# Side-chain recognition between a nanobody and a DUF3225 protein

A phenylalanine on a helix, set among glycines and arginines, marked the site addressed by a nanobody on this DUF3225 domain-containing protein. All structures and binding outcomes described here were computed, and none was measured.

Target sequence: MEEFDRASVEAEIRAEFEAYEAALGANDVERLTGFFWEDPRAARLSPGGGLYGHDQIAGFRKARDVSDIARELSEVRITAFSADFGTATCEYRRLGSGRRGAQSQVWMRRPEGWRIVSAHVSLDA

Starting nanobody: QLQLVESGGGLVQAGGSMRLSCAASRNVDGHIVGWHRQAPGKQRELVAKIIVEFTSYADSVKGRFTISRDNTKNTVYLQMNSLKVEDTAVYYCAAFDLRKMEEYWGQGTQVTVSS

Here is the predicted structure of the unmutated complex.
């Protein structure tokens, strides 16, 4: 654990997280899907159910309803656990509705770059 | 608002077949859509679900029930074959909007399987 440059890894994950958030704000479907690990073990969960595997995540992004997606982030925390693994967590508020939510993402360094391997997104009523 | 309307329920003899329909007021191919059932005195249980082209089933109905959809009609189907008395329940269509994180339910349709 202590044998890697934690600050450098966290900076890399933060850059990926910020690129993901920019893609979300721009409604860039291809970029958003591309952040996820291209593997059947990737998951994106929510309180009412989940998407299991990259193919389900890609399908969801193509079938978009994009109303009320703009959001303000707070409590952004990036934590590296190894040279190749860390988390990005935040709280958010949707600007249109004012609804509050939370997000966690597990990032792994893959041969093709940093990828989200597991994510959970919640949104209050 | 998303509206879900079930149809196709009724009385059927054991061993028979029936198809339930869930008509949605708009496209739901990016939603998790499921059929649930509730028999008298029992908890509601998920029977089958579909997201995009991927399906899954409760063990009690595998091989007998098939969930499918027709996006041109915004309709999700549950084909029920080899029906048993134990399949008697009110069947509900439900959809979960993964972006809005909102859950929508139909009013339910009664399926009664007679011996």
């Amino acid at each position: 654990m202590e044998e890697f440059d934690r600050a450098s890894v966290e900076a890399e994950i933060r850059a990926e997280f910020e690129a993901y958030e920019a893609a979300l704000g721009a409604n860039d479907v291809e970029r958003l899907t591309g952040f996820f690990w291209e593997d059947p073990r990737a998951a994106r969960l929510s309180p009412g159910g989940g998407l299991y595997g990259h193919d389900q995540i890609a399908g969801f992004r193509k079938a978009r309803d994009v109303s009320d997606i703009a959001r303000e982030l707070s409590e952004v925390r990036i934590t590296a656990f190894s040279a190749d693994f860390g988390t990005a967590t935040c709280e958010y508020r949707r600007l249109g509705s004012g609804r509050r939510g939370a997000q966690s993402q597990v990032w792994m360094r893959r041969p093709e770059g940093w990828r989200i391997v597991s994510a959970h997104v919640s949104l209050d009523a | 608002q998303l509206q879900l309307v079930e149809s196709g329920g009724g009385l059927v003899q054991a061993g028979g077949s029936m198809r339930l329909s869930c008509a949605a007021s708009r496209n739901v191919d990016g939603h998790i859509v499921g059929w649930h059932r509730q028999a008298p005195g029992k908890q509601r249980e998920l029977v089958a679900k579909i997201i995009v082209e991927f399906t899954s089933y409760a063990d009690s109905v595998k091989g007998r029930f098939t969930i499918s959809r027709d996006n041109t009609k915004n309709t999700v189907y549950l084909q029920m074959n080899s029906l048993k008395v134990e399949d008697t329940a009110v069947y509900y269509c439900a959809a979960f909007d993964l972006r809005k994180m909102e859950e929508y339910w139909g009013q339910g349709t009664q399926v009664t399987v007679s011996s």

Numbering runs sequentially along each chain, without an antibody scheme. Initially, the binder's CDR3 loop placed Leu98 against that phenylalanine, target Phe60, and Met101 against target strand residues. CDR1 and CDR2 added nonpolar contacts. Each round altered the parent sequence, meaning the best design up to that point.

## Round 1: Ile51 to Leu, Asp97 to Glu

Changing Ile51 to Leu and Asp97 to Glu seemed unfavorable to predicted binding. Binder Ile51 had rested on target Leu51, while Asp97 lay near the like charge of target Asp65. The variant could not be placed reliably, leaving the cause unclear, and was dropped.

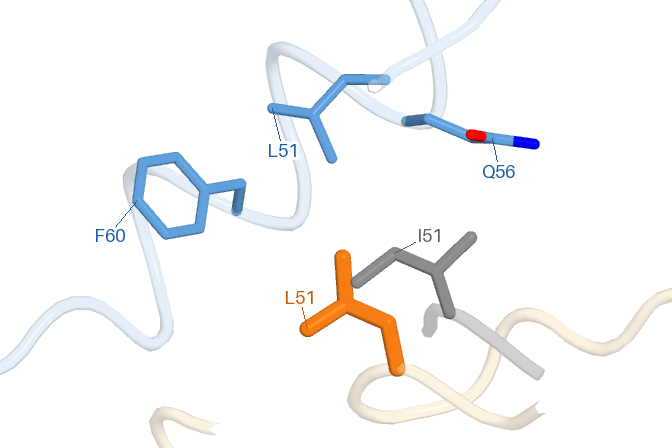
Ile51 to Leu near target Leu51, Gln56 and Phe60, with the old side chain gray, the new orange and target residues blue. Here and below, any dashes link polar atoms that lie close in one sampled model; the description keeps to bonds found in a majority of the models.

## Round 2: Phe96 to Gln, Leu98 to Phe

After Phe96 to Gln and Leu98 to Phe, the modelled interface was plausibly much less stable. Binder Phe96 had covered target Ser46 and Gly48, and Leu98 had met target Leu51 and Phe60. No dependable pose emerged, and neither change was kept.

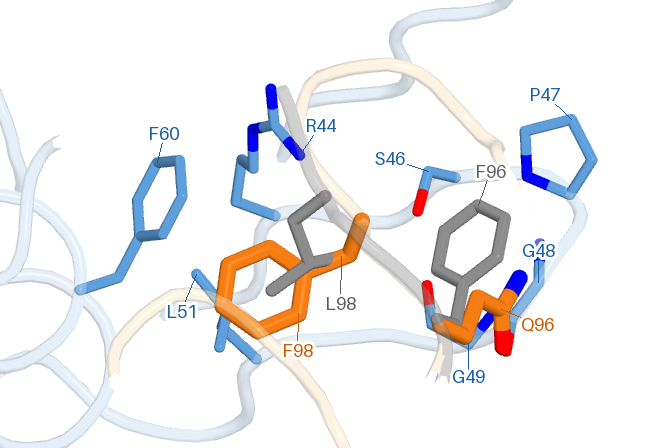
Phe96 to Gln and Leu98 to Phe, overlaid on the parent pose near target Gly48 and Phe60.

## Round 3: Ile32 to Thr, Leu98 to Gln

Per the model, Ile32 to Thr with Leu98 to Gln probably lowered affinity. Polar groups replaced hydrocarbon that had touched target Gly49, Leu51 and Phe60. Poorer packing may have followed, although the new geometry was uncertain. The parent sequence stood.

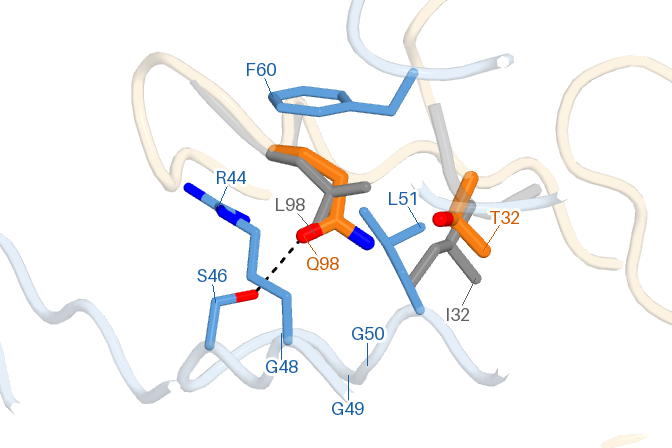
Ile32 to Thr and Leu98 to Gln beside target Gly49, Leu51 and Phe60.

## Round 4: Phe54 to Asp, Arg99 to Gln

Phe54 to Asp with Arg99 to Gln was likely neutral for predicted binding, and was not adopted. Binder position 54 lost contact with target Asp55 but gained a hydrogen bond to Gln56. Position 99 still bonded to target Arg94 through its backbone, which needs no particular side chain.

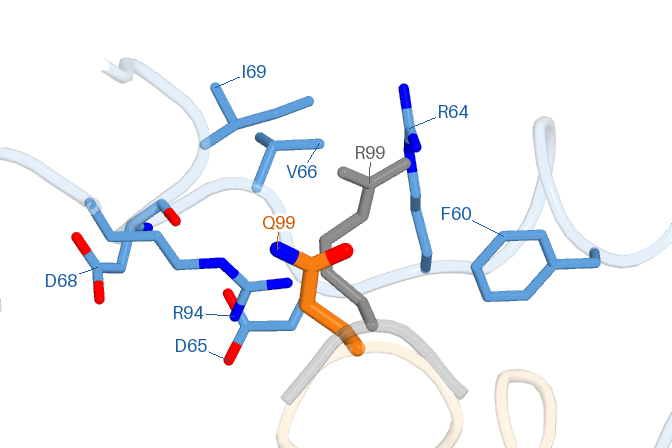
Binder Arg99 to Gln near target Arg64, Asp65 and Arg94.

## Round 5: Leu98 to Lys, Met101 to Arg

Leu98 to Lys with Met101 to Arg was flagged for a possible large loss of computed affinity. Binder Met101 had lain across target Ser46, Val121, Ser122 and Leu123, and Leu98 against Leu51 and Phe60. Burying charges there would presumably be costly. The variant lacked a credible pose and was discarded.

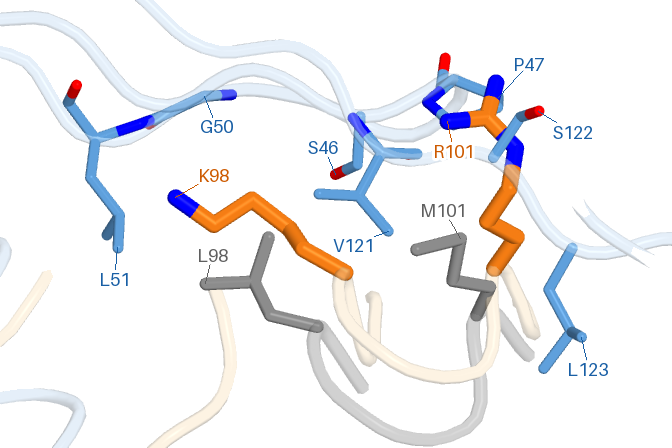
Leu98 to Lys and Met101 to Arg, overlaid on the parent pose near target Leu51, Val121 and Leu123.

## Round 6: Gly30 to Ser, Phe96 to Tyr

For Gly30 to Ser with Phe96 to Tyr, the prediction was likely better binding. Binder Ser30 settled against target Phe60 and Ala63, which glycine had only grazed. Tyr96 preserved the ring's contacts and added a hydrogen bond to the backbone of target Gly48. Either could have helped, and both entered the parent sequence.

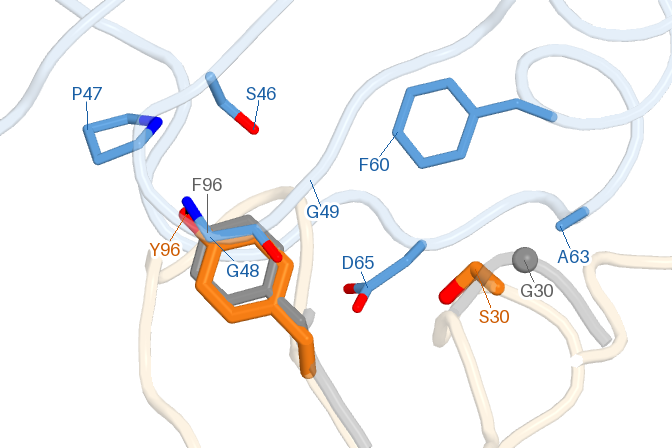
Gly30 to Ser and Phe96 to Tyr beside target Gly48, Phe60 and Ala63.

## Round 7: Val52 to Gln, Met101 to Ser

Val52 to Gln with Met101 to Ser appeared strongly unfavorable to modelled binding, and was rejected. Binder Val52 had sat against target Gly59, and serine was probably too short to span methionine's patch around target Val121. No trustworthy pose was available to check this.

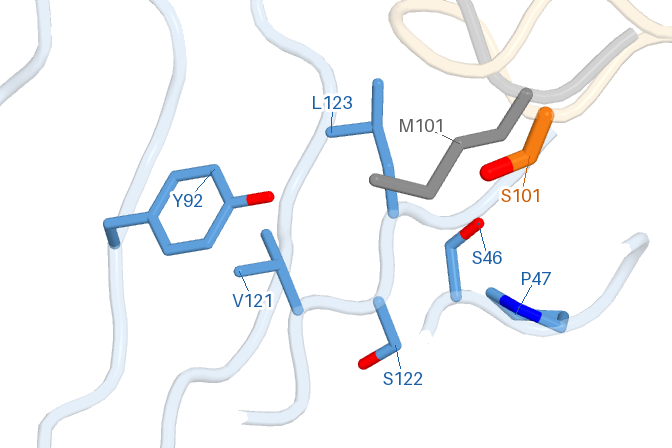
Met101 to Ser, overlaid on the parent pose near target Ser46, Val121 and Leu123.

## Round 8: Lys100 to Asn

The computed interface after Lys100 to Asn was plausibly more stable. Binder Asn100 retained the hydrogen bond from its backbone to target Arg99 and added one to target Arg94. A neutral amide probably suited these arginines better than another positive charge. The change was carried forward.

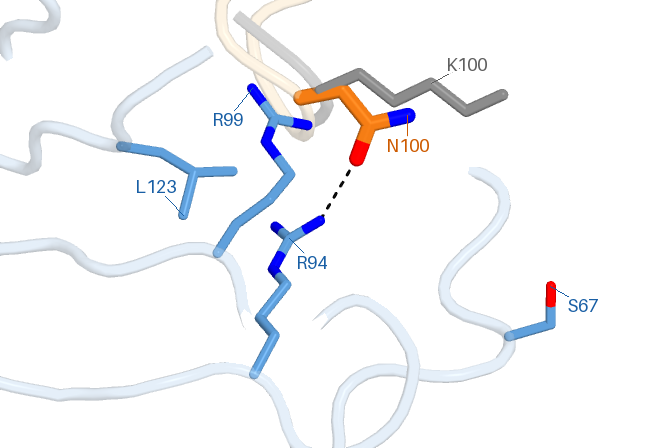
Lys100 to Asn near target Arg94 and Arg99.

## Round 9: Leu98 to Phe

According to the model, Leu98 to Phe probably lowered affinity sharply. The ring kept leucine's partners and also reached target Arg44 and Ser46. However, binder Ser30 lost target Phe60 and Arg64, and Tyr96 lost target Gly49, suggesting that the extra bulk displaced neighbors. Leucine stayed.

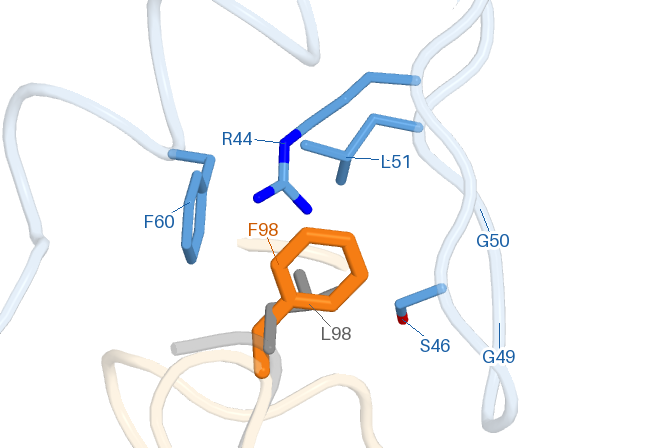
Leu98 to Phe among target Arg44, Ser46, Leu51 and Phe60.

## Round 10: Leu98 to Asp

Leu98 to Asp was likely detrimental to predicted binding. Aspartate formed salt bridges with target Arg44 and Arg64 and a hydrogen bond to Ser46, but gave up target Leu51, while binder Ser30 and Tyr96 again lost some packing. The new bonds apparently could not repay those losses and the cost of dehydrating a charge. Leucine was retained.

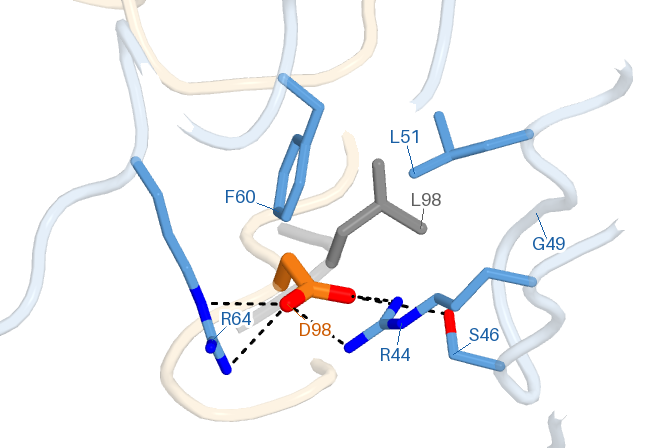
Leu98 to Asp among target Arg44, Ser46, Phe60 and Arg64.

## Round 11: Ile51 to Gln, Phe54 to Asn

For Ile51 to Gln with Phe54 to Asn, the model signalled a possible steep loss of affinity. Amides may have been poor substitutes for the nonpolar surfaces against target Leu51, Asp55 and Gln56, but their placement was unresolved. Neither was kept.

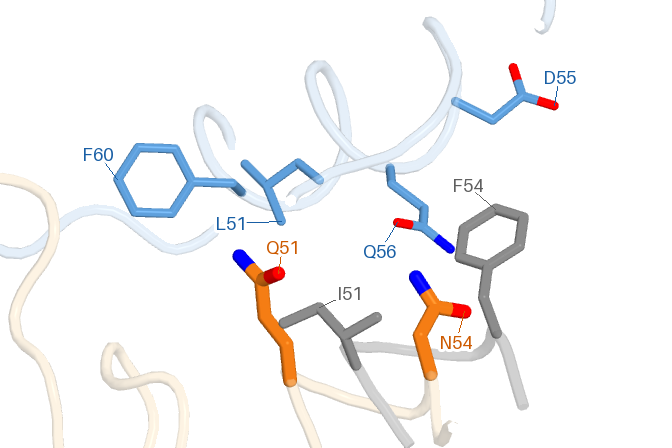
Ile51 to Gln and Phe54 to Asn near target Leu51, Asp55 and Gln56.

## Round 12: Phe54 to Leu, Arg99 to Gln

In short, Phe54 to Leu with Arg99 to Gln likely left predicted binding unchanged. Binder Leu54 still touched target Gln56, though not Asp55. Gln99 traded target Asp65 and Val66 for Phe60 and Arg64 and removed a like charge near Arg94, so gains and losses may have cancelled. The parent sequence remained.

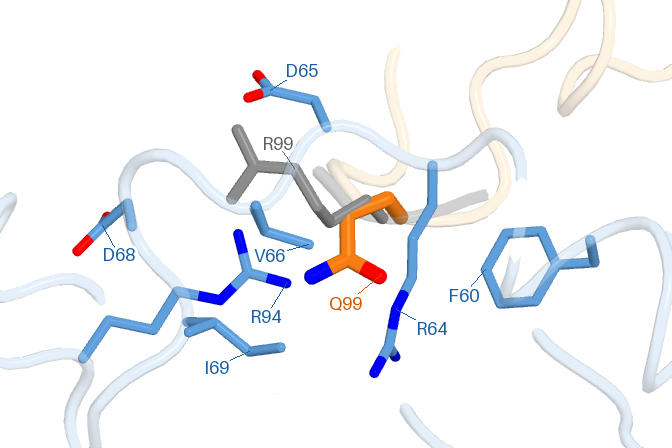
Binder Arg99 to Gln near target Phe60, Arg64, Asp65 and Arg94.

## Round 13: Asp29 to Leu, Tyr96 to Asn

Placed in the parent sequence, Asp29 to Leu and Tyr96 to Asn seemed favorable to computed binding. Binder Leu29 packed against target Ala63, which aspartate had scarcely reached. Asn96 still touched target Gly48 without tyrosine's hydrogen bond, and Leu98 took over target Gly49. Better packing perhaps outweighed the lost bonds, including binder Glu102's salt bridge to target Arg99. Both changes were adopted.

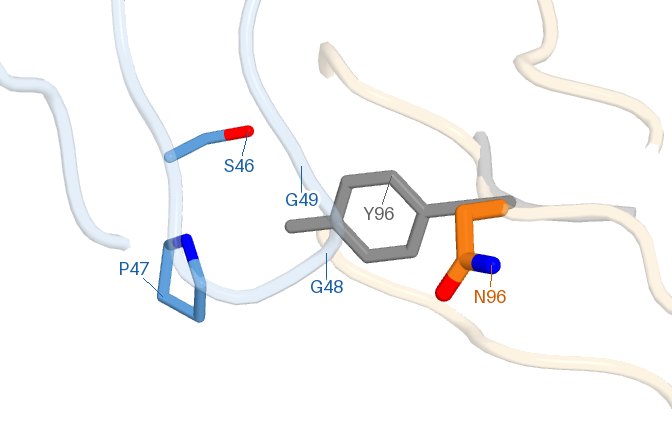
Tyr96 to Asn beside target Pro47, Gly48 and Gly49.

## Round 14: Ile32 to Asn, Met101 to Gln

With Ile32 to Asn and Met101 to Gln, the predicted interface was plausibly far less stable. Binder Ile32 had covered target Gly49, and Met101 a patch including target Pro47, Val121 and Leu123. Added polarity was a possible cause, though no convincing pose was found. The pair was dropped.

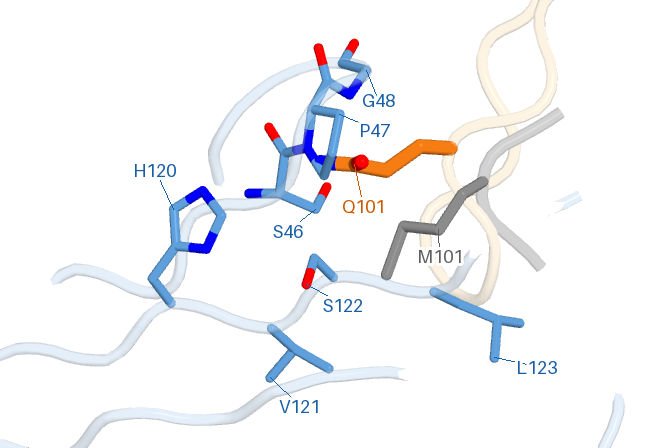
Met101 to Gln, overlaid on the parent pose near target Pro47, Val121 and Leu123.

## Round 15: Arg99 to Asp

Per the model, changing binder Arg99 to Asp probably reduced affinity greatly. Arginine had hydrogen-bonded to the target backbone at Asp65, Ser67 and Asp68, despite nearby positive charges. Aspartate instead paired with target Arg44 and Arg64, while binder Leu29 and Asn96 lost their packing. The salt bridges may have pulled CDR3 out of position. Arginine stayed.

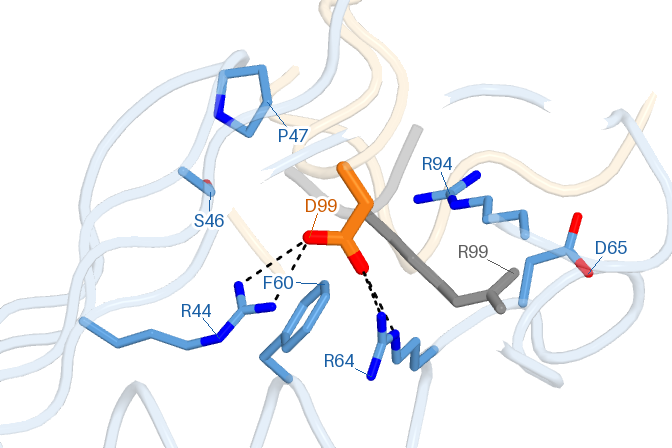
Binder Arg99 to Asp among target Arg44, Arg64 and Arg94.

## Round 16: Ile32 to Gln, Phe54 to Thr

Ile32 to Gln with Phe54 to Thr was likely very detrimental to modelled binding, and was set aside. The original side chains had met target Gly49, Asp55 and Gln56. The variant's pose was uncertain, and neither change could be blamed alone.

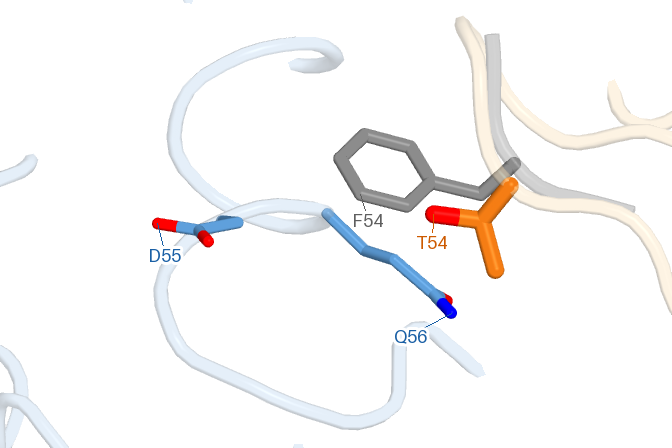
Phe54 to Thr, overlaid on the parent pose near target Asp55 and Gln56.

## Round 17: Val52 to Asn, Asn96 to Gln

Val52 to Asn with Asn96 to Gln possibly made no difference to predicted affinity. Binder position 52 left target Gly59 to hydrogen-bond with Glu18, and position 96 left target Gly48 without finding a steady partner. Because the nanobody sat differently, the tie said little about the original site. Neither change was retained.

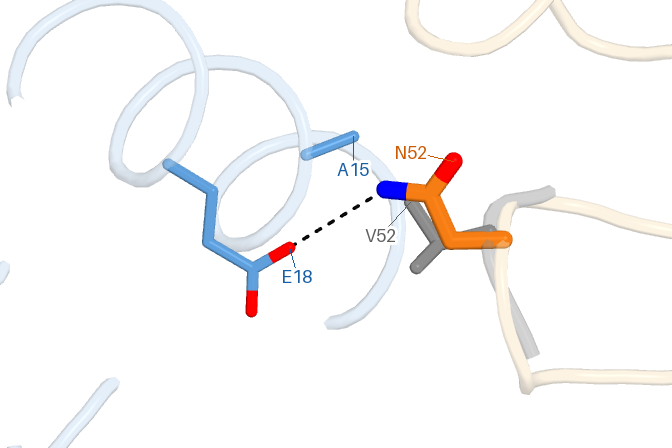
Val52 to Asn near target Ala15 and Glu18, with the parent binder overlaid on the new pose.

## The resulting design

The best design came from round 13 and carried Leu29, Ser30, Asn96 and Asn100. Its predicted binding was far better than that of the starting nanobody, and its interface was modelled with moderate confidence.

Final nanobody: QLQLVESGGGLVQAGGSMRLSCAASRNVLSHIVGWHRQAPGKQRELVAKIIVEFTSYADSVKGRFTISRDNTKNTVYLQMNSLKVEDTAVYYCAANDLRNMEEYWGQGTQVTVSS

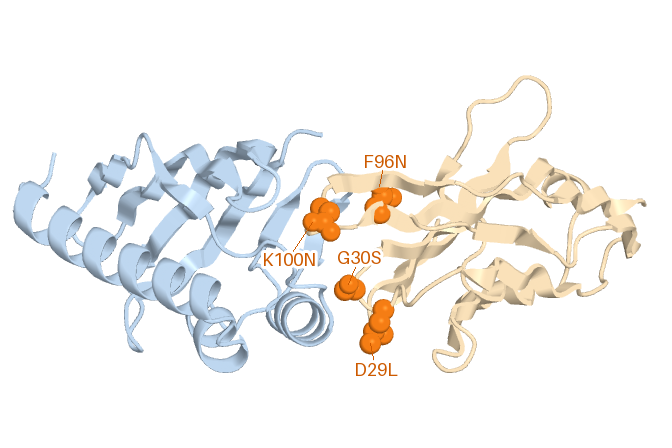
The final complex, with the target pale blue, the binder pale orange and side chains differing from the start as orange spheres.

## What the target wants from a binder

The predictions favored a nonpolar center in CDR3, with binder Leu98 against target Leu51 and Phe60, and Met101 across target Pro47, Val121 and Leu123. Beside it, they favored binder Arg99 reaching the target's loop backbone and a neutral Asn100 bonding to target Arg94.

Around this center, they preferred binder Leu29 and Ser30 near target Ala63, Asn96 on target Gly48, and nonpolar Ile32, Ile51 and Val52. These positions, like Met101, were only changed in pairs, so their individual roles were less certain. Aspartate or leucine at binder position 54 was tolerated alongside Gln99.

The predictions disfavored aromatic bulk or charge at binder position 98, aspartate at 99, and every pair that put a polar residue at 32 or 101. Even on this arginine-rich surface, they favored preserving close packing over adding salt bridges.